Substitutions in a nanobody against ribosome-binding factor A

The target was bacterial ribosome-binding factor A: MLAGKRAGRVGDQILKEVADLLMRKVKDPRVQGVTLSGIDLGNDLKMAKVYYSLIGGPAEIQKAQSGLESAKGFIKREVGRSLGLKYLPEILFKYDPSLAQGDHMEKIFEKIKKDEARAGTRSPDRSGQTDLQEPDDE

The starting nanobody, numbered sequentially along its chain, was: QVQLQESGGGLVQPGGSLRLSCAASGFTFSFYYMYWVRQAPEKGLEWVSTIDSRGDAAYYKDSVKGRFTVSRDNAKNTLYLQMNSLKPEDAAQYYCARINIGENPKLYRGQGTQVTVSS

Every structure and outcome described here came from a model's prediction, not from an experiment.

Under the first substitution, S53H in CDR2, the binder's predicted affinity did not move appreciably. Ser53 had rested against target Thr35 and hydrogen-bonded to it. Histidine kept the contact without the bond, which suggested that the bond mattered little here. The starting design remained the reference, the best so far and the basis for the next step.

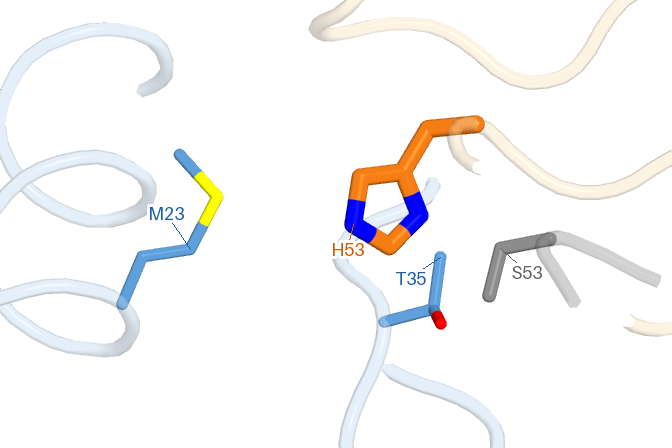
S53H is shown with target Met23 and Thr35, with the old side chain gray, the new one orange and target residues blue. These views use one predicted model apiece and draw its polar contacts as dashes; the text goes by what most predictions agree on, which may be fewer bonds.

R54D, I101L and G102R yielded a binder predicted to grip the target less firmly than the reference, and were dropped. Binder Ile101 had shared a backbone hydrogen bond with target Ser37 and touched Leu99 and Ile108, whereas binder Arg54 and Gly102 had only grazed the surface. The variant could not be placed reliably, so its contacts offered no explanation.

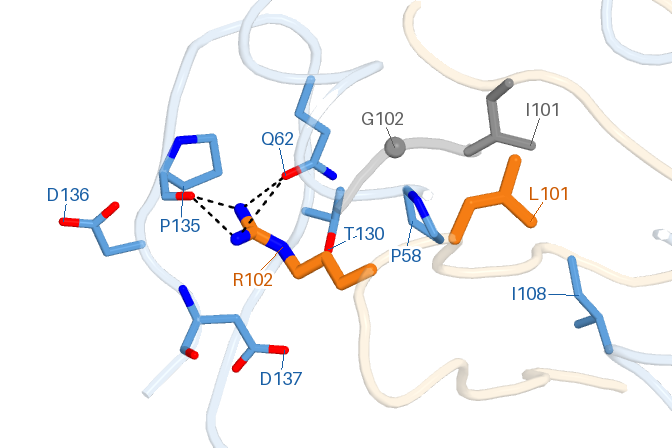
I101L and G102R are shown with target Pro58, Gln62, Ile108 and Pro135.

Once L107V was in the sequence, modelled affinity was essentially unchanged. This CDR3 side chain traded target Ile112 for Phe109, plausibly an even exchange of hydrophobic partners. The reference kept Leu107.

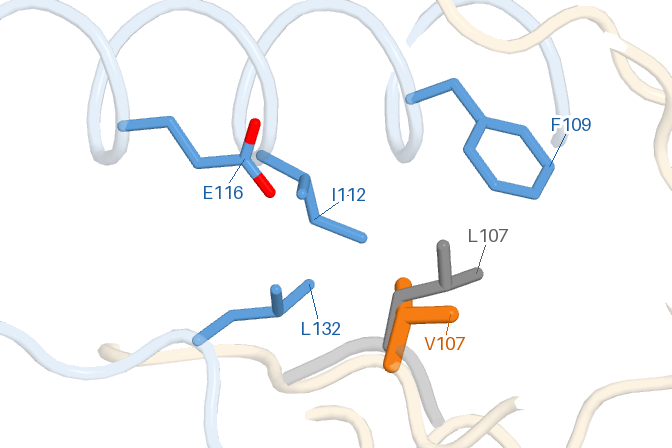
L107V is shown with target Phe109, Ile112, Glu116 and Leu132.

Under Y108W, computed affinity stayed about level. Binder Tyr108 had hydrogen-bonded to target Asp12, while tryptophan found no consistent partner. That bond apparently contributed little, and the reference stood.

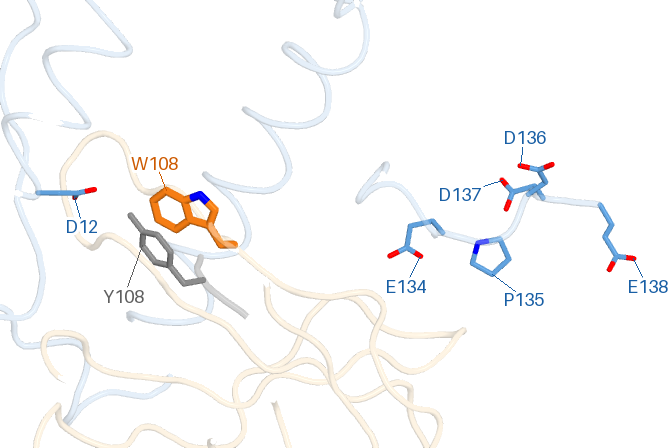
Y108W is shown with target Asp12 and Glu134 through Glu138.

Y33L yielded a binder predicted to grip far more firmly, and it became the reference. In CDR1, Tyr33 had lain against target Thr35 and Leu99; leucine met Thr35 and Ser37, both on one strand, and the binder shifted. Binder Thr50 and Tyr59 now reached target Leu99, which binder Ile101 left, and Tyr59 gave up target Ala100. At target Asp12, a salt bridge from binder Arg98 replaced the bond from Tyr108. Tyrosine at position 33, perhaps through its hydroxyl, may have prevented this better seating.

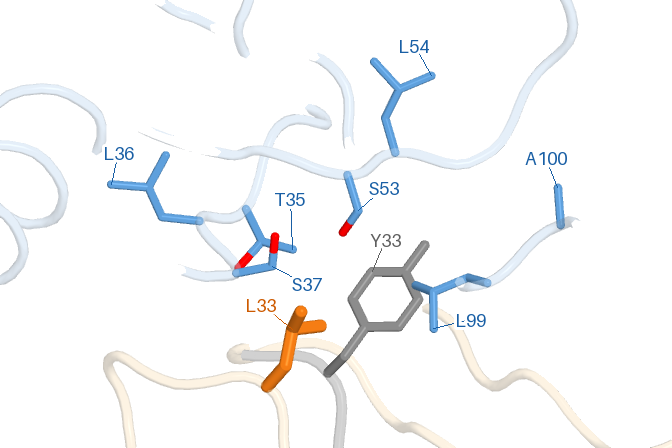
Y33L is shown with target Thr35, Leu36, Ser37 and Leu99.

Once Y32W, L33I and D52S were in the sequence, expected affinity was lower. Binder Trp32 pressed against target Leu15, which tyrosine had only brushed, and binder Ile33 added target Leu99. Position 52 remained marginal. Despite the added packing, binder Arg98 lost its salt bridge to target Asp12, a possible cause of the decline. None of the three was kept.

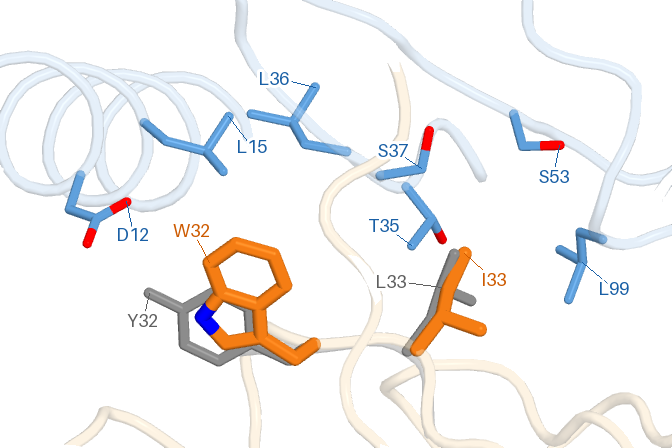
L33I and Y32W are shown with target Asp12, Leu15, Thr35 and Leu99.

Under G102M, L107F and Y108F, predicted affinity fell sharply, and the reference stood. Binder Leu107 had leaned on target Ile112, while binder Gly102 and Tyr108 had made only glancing contacts. No dependable binding arrangement emerged. Glycine permits backbone shapes that other residues resist, so its loss may have distorted CDR3, but this step did not isolate it.

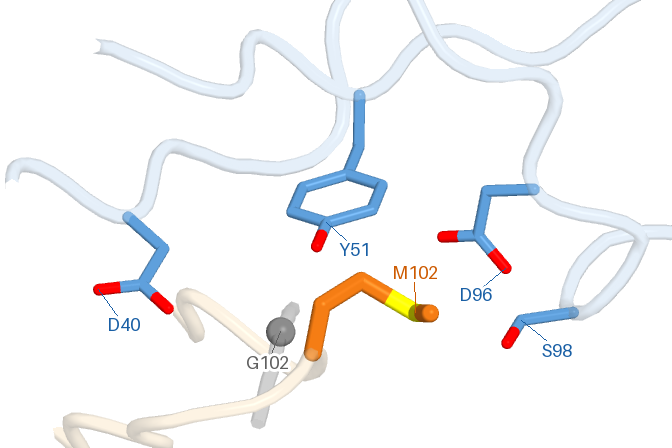
G102M is shown with target Asp40, Tyr51, Asp96 and Ser98.

Y32F, L33H and N100S yielded a binder modelled to hold the target more firmly, and all three entered the reference. Binder Phe32 settled against target Leu15, a suitable partner for a nonpolar ring. Binder His33 contacted target Thr35 and Leu99 and hydrogen-bonded to the target's Ser53, while binder Ser100 gave up asparagine's bond to the backbone of target Ile39. Binder Lys106 also took over from Arg98 in the salt bridge with target Asp12. The CDR1 gains may have outweighed a loss at position 100, though the credit could not be divided.

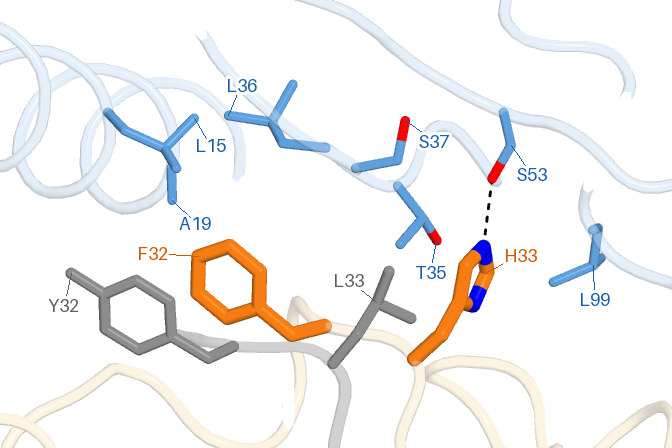
L33H and Y32F are shown with target Leu15, Thr35, Ser53 and Leu99.

With F31W, I101V and P105M in the sequence, computed affinity was much lower, and the set was discarded. The binder moved, and each changed position lost a hydrophobic partner: Trp31 lost target Met23, Val101 lost target Ile108, and Met105 lost the long side chain of target Lys111. The backbone bond to target Ser37 survived, so poorer packing seemed a likely cause.

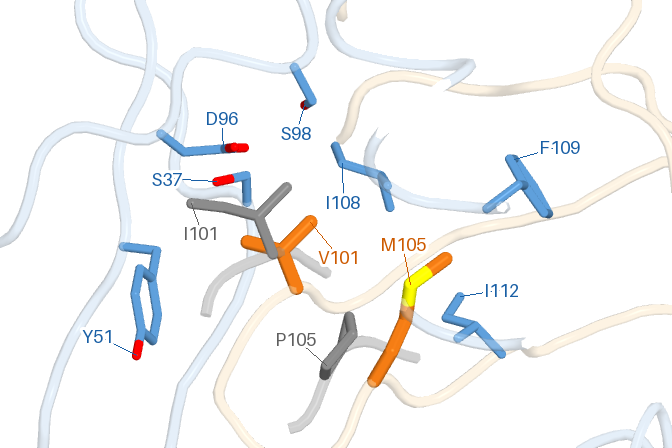
I101V and P105M are shown with target Ser37, Tyr51, Ile108 and Ile112.

Under R54Y, G102L and P105W, expected affinity dropped steeply, leaving the reference as it was. Binder Arg54 had hydrogen-bonded to the backbone of target Gly33, and binder Pro105 had nestled against the target helix at Ile108, Lys111 and Ile112. The variant's position was too uncertain to read contacts from. Replacing both a glycine and a proline with bulky residues may have reshaped CDR3.

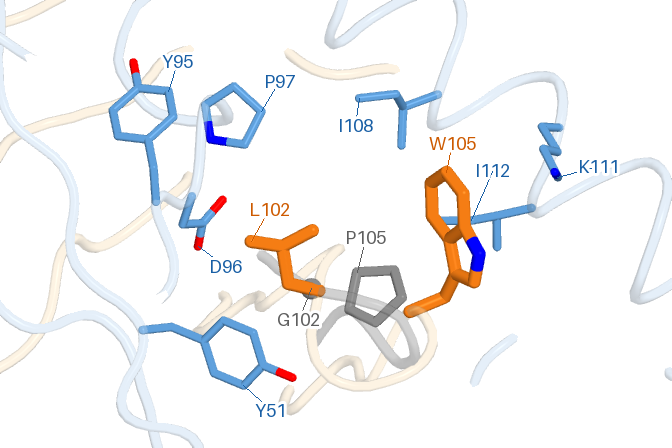
P105W and G102L are shown with target Tyr51, Ile108, Lys111 and Ile112.

F31L, Y59I and K106H yielded a binder with a weaker predicted grip and were not retained. Binder Leu31 kept target Ala19 and Met23 and added Asp20, but binder Ile59 lost target Ala100. Binder His106 lay against target Thr130, without lysine's salt bridge to Asp12. Histidine is mostly uncharged at neutral pH, and the missing charge pair may have outweighed new contacts elsewhere.

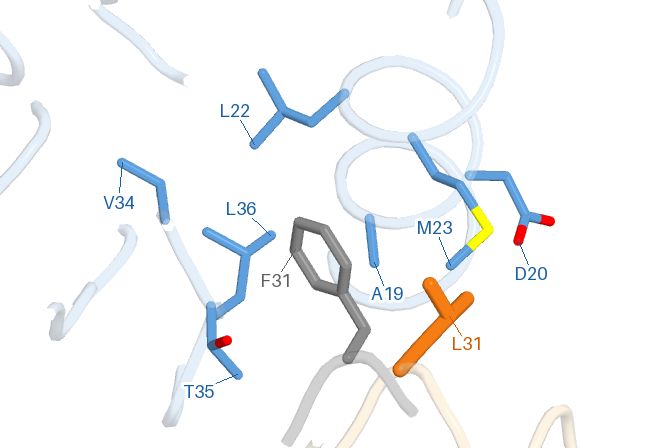
F31L is shown with target Ala19, Asp20, Leu22 and Met23.

Once F31Y, I101L and E103D were in place, modelled affinity was lower, and the reference again stood. Binder Tyr31 gained a hydrogen bond to target Asp20, while binder Leu101 kept target Ser37 and Ile108 but lost Tyr51 and Asp96. Binder Asp103 retained the salt bridge to target Lys49, yet lost the packing and backbone hydrogen bond that glutamate had made with target Asp40. It stayed near that like charge, possibly paying for the repulsion with less in return.

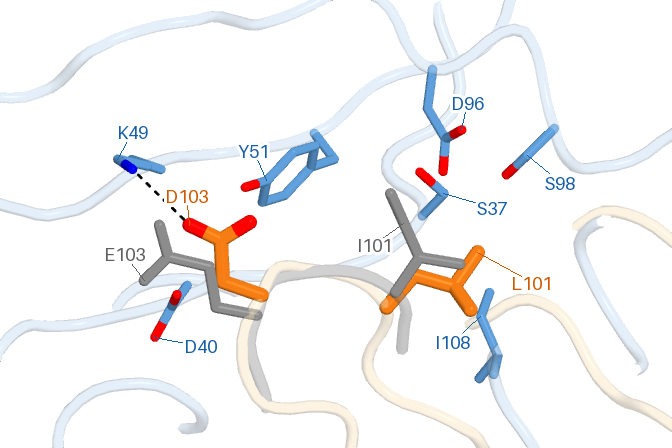
I101L and E103D are shown with target Ser37, Asp40, Lys49 and Ile108.

Under H33F, S100N and I101L, predicted affinity moved upward, and this variant became the reference. The binder repositioned, with Phe33 against target Thr35, Ser37, Ser53 and Ala100, and the backbones of binder Phe31 and Phe33 both bonded to that of target Leu36. Binder Asn100 restored its bond to target Ile39. Binder Leu101 paired its backbone with target Ser37 and Ile39, while its side chain reached target Leu99, Ala100, Met105 and Ile108. Fuller pairing along the strand plausibly explained the gain. I101L had also appeared in two losing sets, a reminder that a group's outcome cannot be assigned to each member.

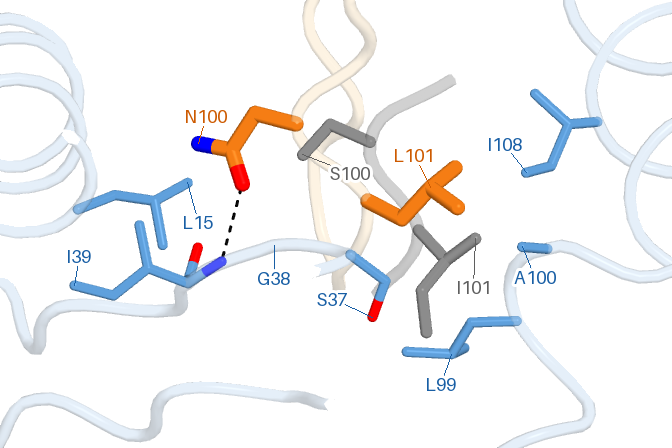
I101L and S100N are shown with target Ser37, Ile39, Leu99 and Ile108.

F31Y, F32Y and E103D yielded a binder expected to grip far less firmly, and were dropped. In an altered pose, binder Tyr31 hydrogen-bonded to target Asp20 but lost the backbone bond to Leu36. Binder Tyr32 made only faint contacts where phenylalanine had fitted against target Leu15, Ala19 and Leu36, suggesting that a hydroxyl suited this nonpolar patch poorly. Binder Asp103 again stayed near target Asp40 without bonding to it.

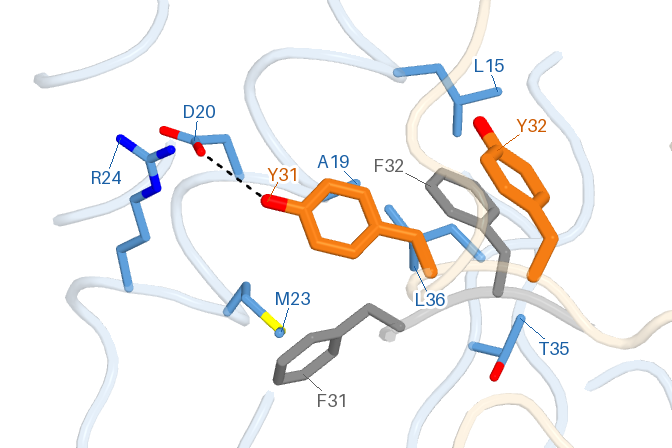
F31Y and F32Y are shown with target Leu15, Ala19, Asp20 and Leu36.

Once T28A, D52N and N100L were in the sequence, computed affinity was far lower, and none was kept. Binder Ala28 preserved contact with target Ala19 and Met23, while binder Asn52 loosened from target Thr35. Binder Leu100 touched target Leu15, but its side chain could not hydrogen-bond to Ile39. The binder shifted and its Phe33 lost the bond to target Leu36, pointing to weakened strand pairing as a possible cause.

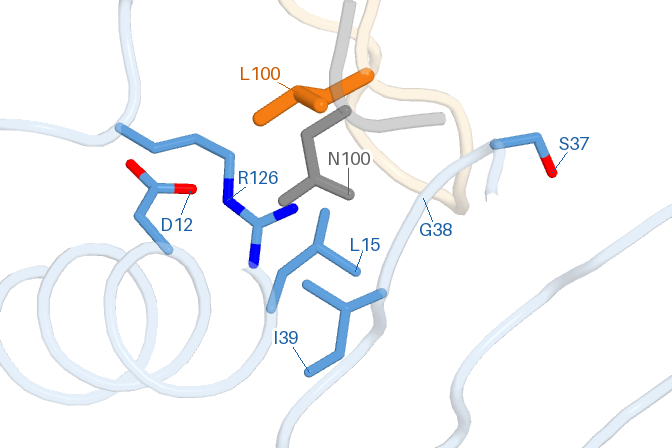
N100L is shown with target Leu15, Ser37, Gly38 and Ile39.

The best design overall came from step 13. It differed from the start by Y32F, Y33F and I101L and was predicted to bind far more strongly: QVQLQESGGGLVQPGGSLRLSCAASGFTFSFFFMYWVRQAPEKGLEWVSTIDSRGDAAYYKDSVKGRFTVSRDNAKNTLYLQMNSLKPEDAAQYYCARINLGENPKLYRGQGTQVTVSS

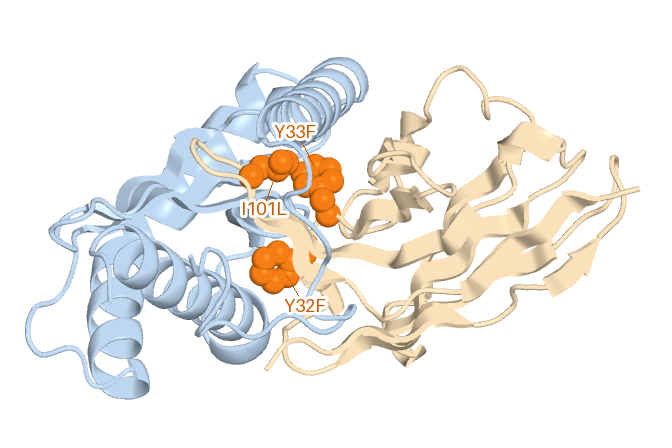
The whole final complex is shown with the target pale blue, the binder pale orange and the side chains that differ from the start as orange spheres.

The predictions favored a binder that hydrogen-bonded along the target strand from Thr35 to Asp40, using the backbones of its residues 31, 33 and 101 and the side chain of Asn100. They favored nonpolar side chains around those bonds: Phe31 against target Leu22 and Met23, Phe32 against target Leu15 and Ala19, and Leu101 between the strand and the target helix bearing Met105 and Ile108. Binder Tyr35, Val37 and Trp47 also covered that helix but were never varied. Position 33 gave the clearest evidence, with leucine far ahead of tyrosine, and histidine and then phenylalanine appearing in further gains. A positive binder residue paired with target Asp12 accompanied every improvement.

The predictions disfavored sets that replaced binder Phe31 or Gly102, shortened Glu103 to aspartate, put a bulky residue in place of Pro105, returned tyrosine to position 32 or put leucine at position 100. Each of these cautions rested on combined substitutions, the most consistent being that no variant lacking Gly102 could be placed reliably on the target.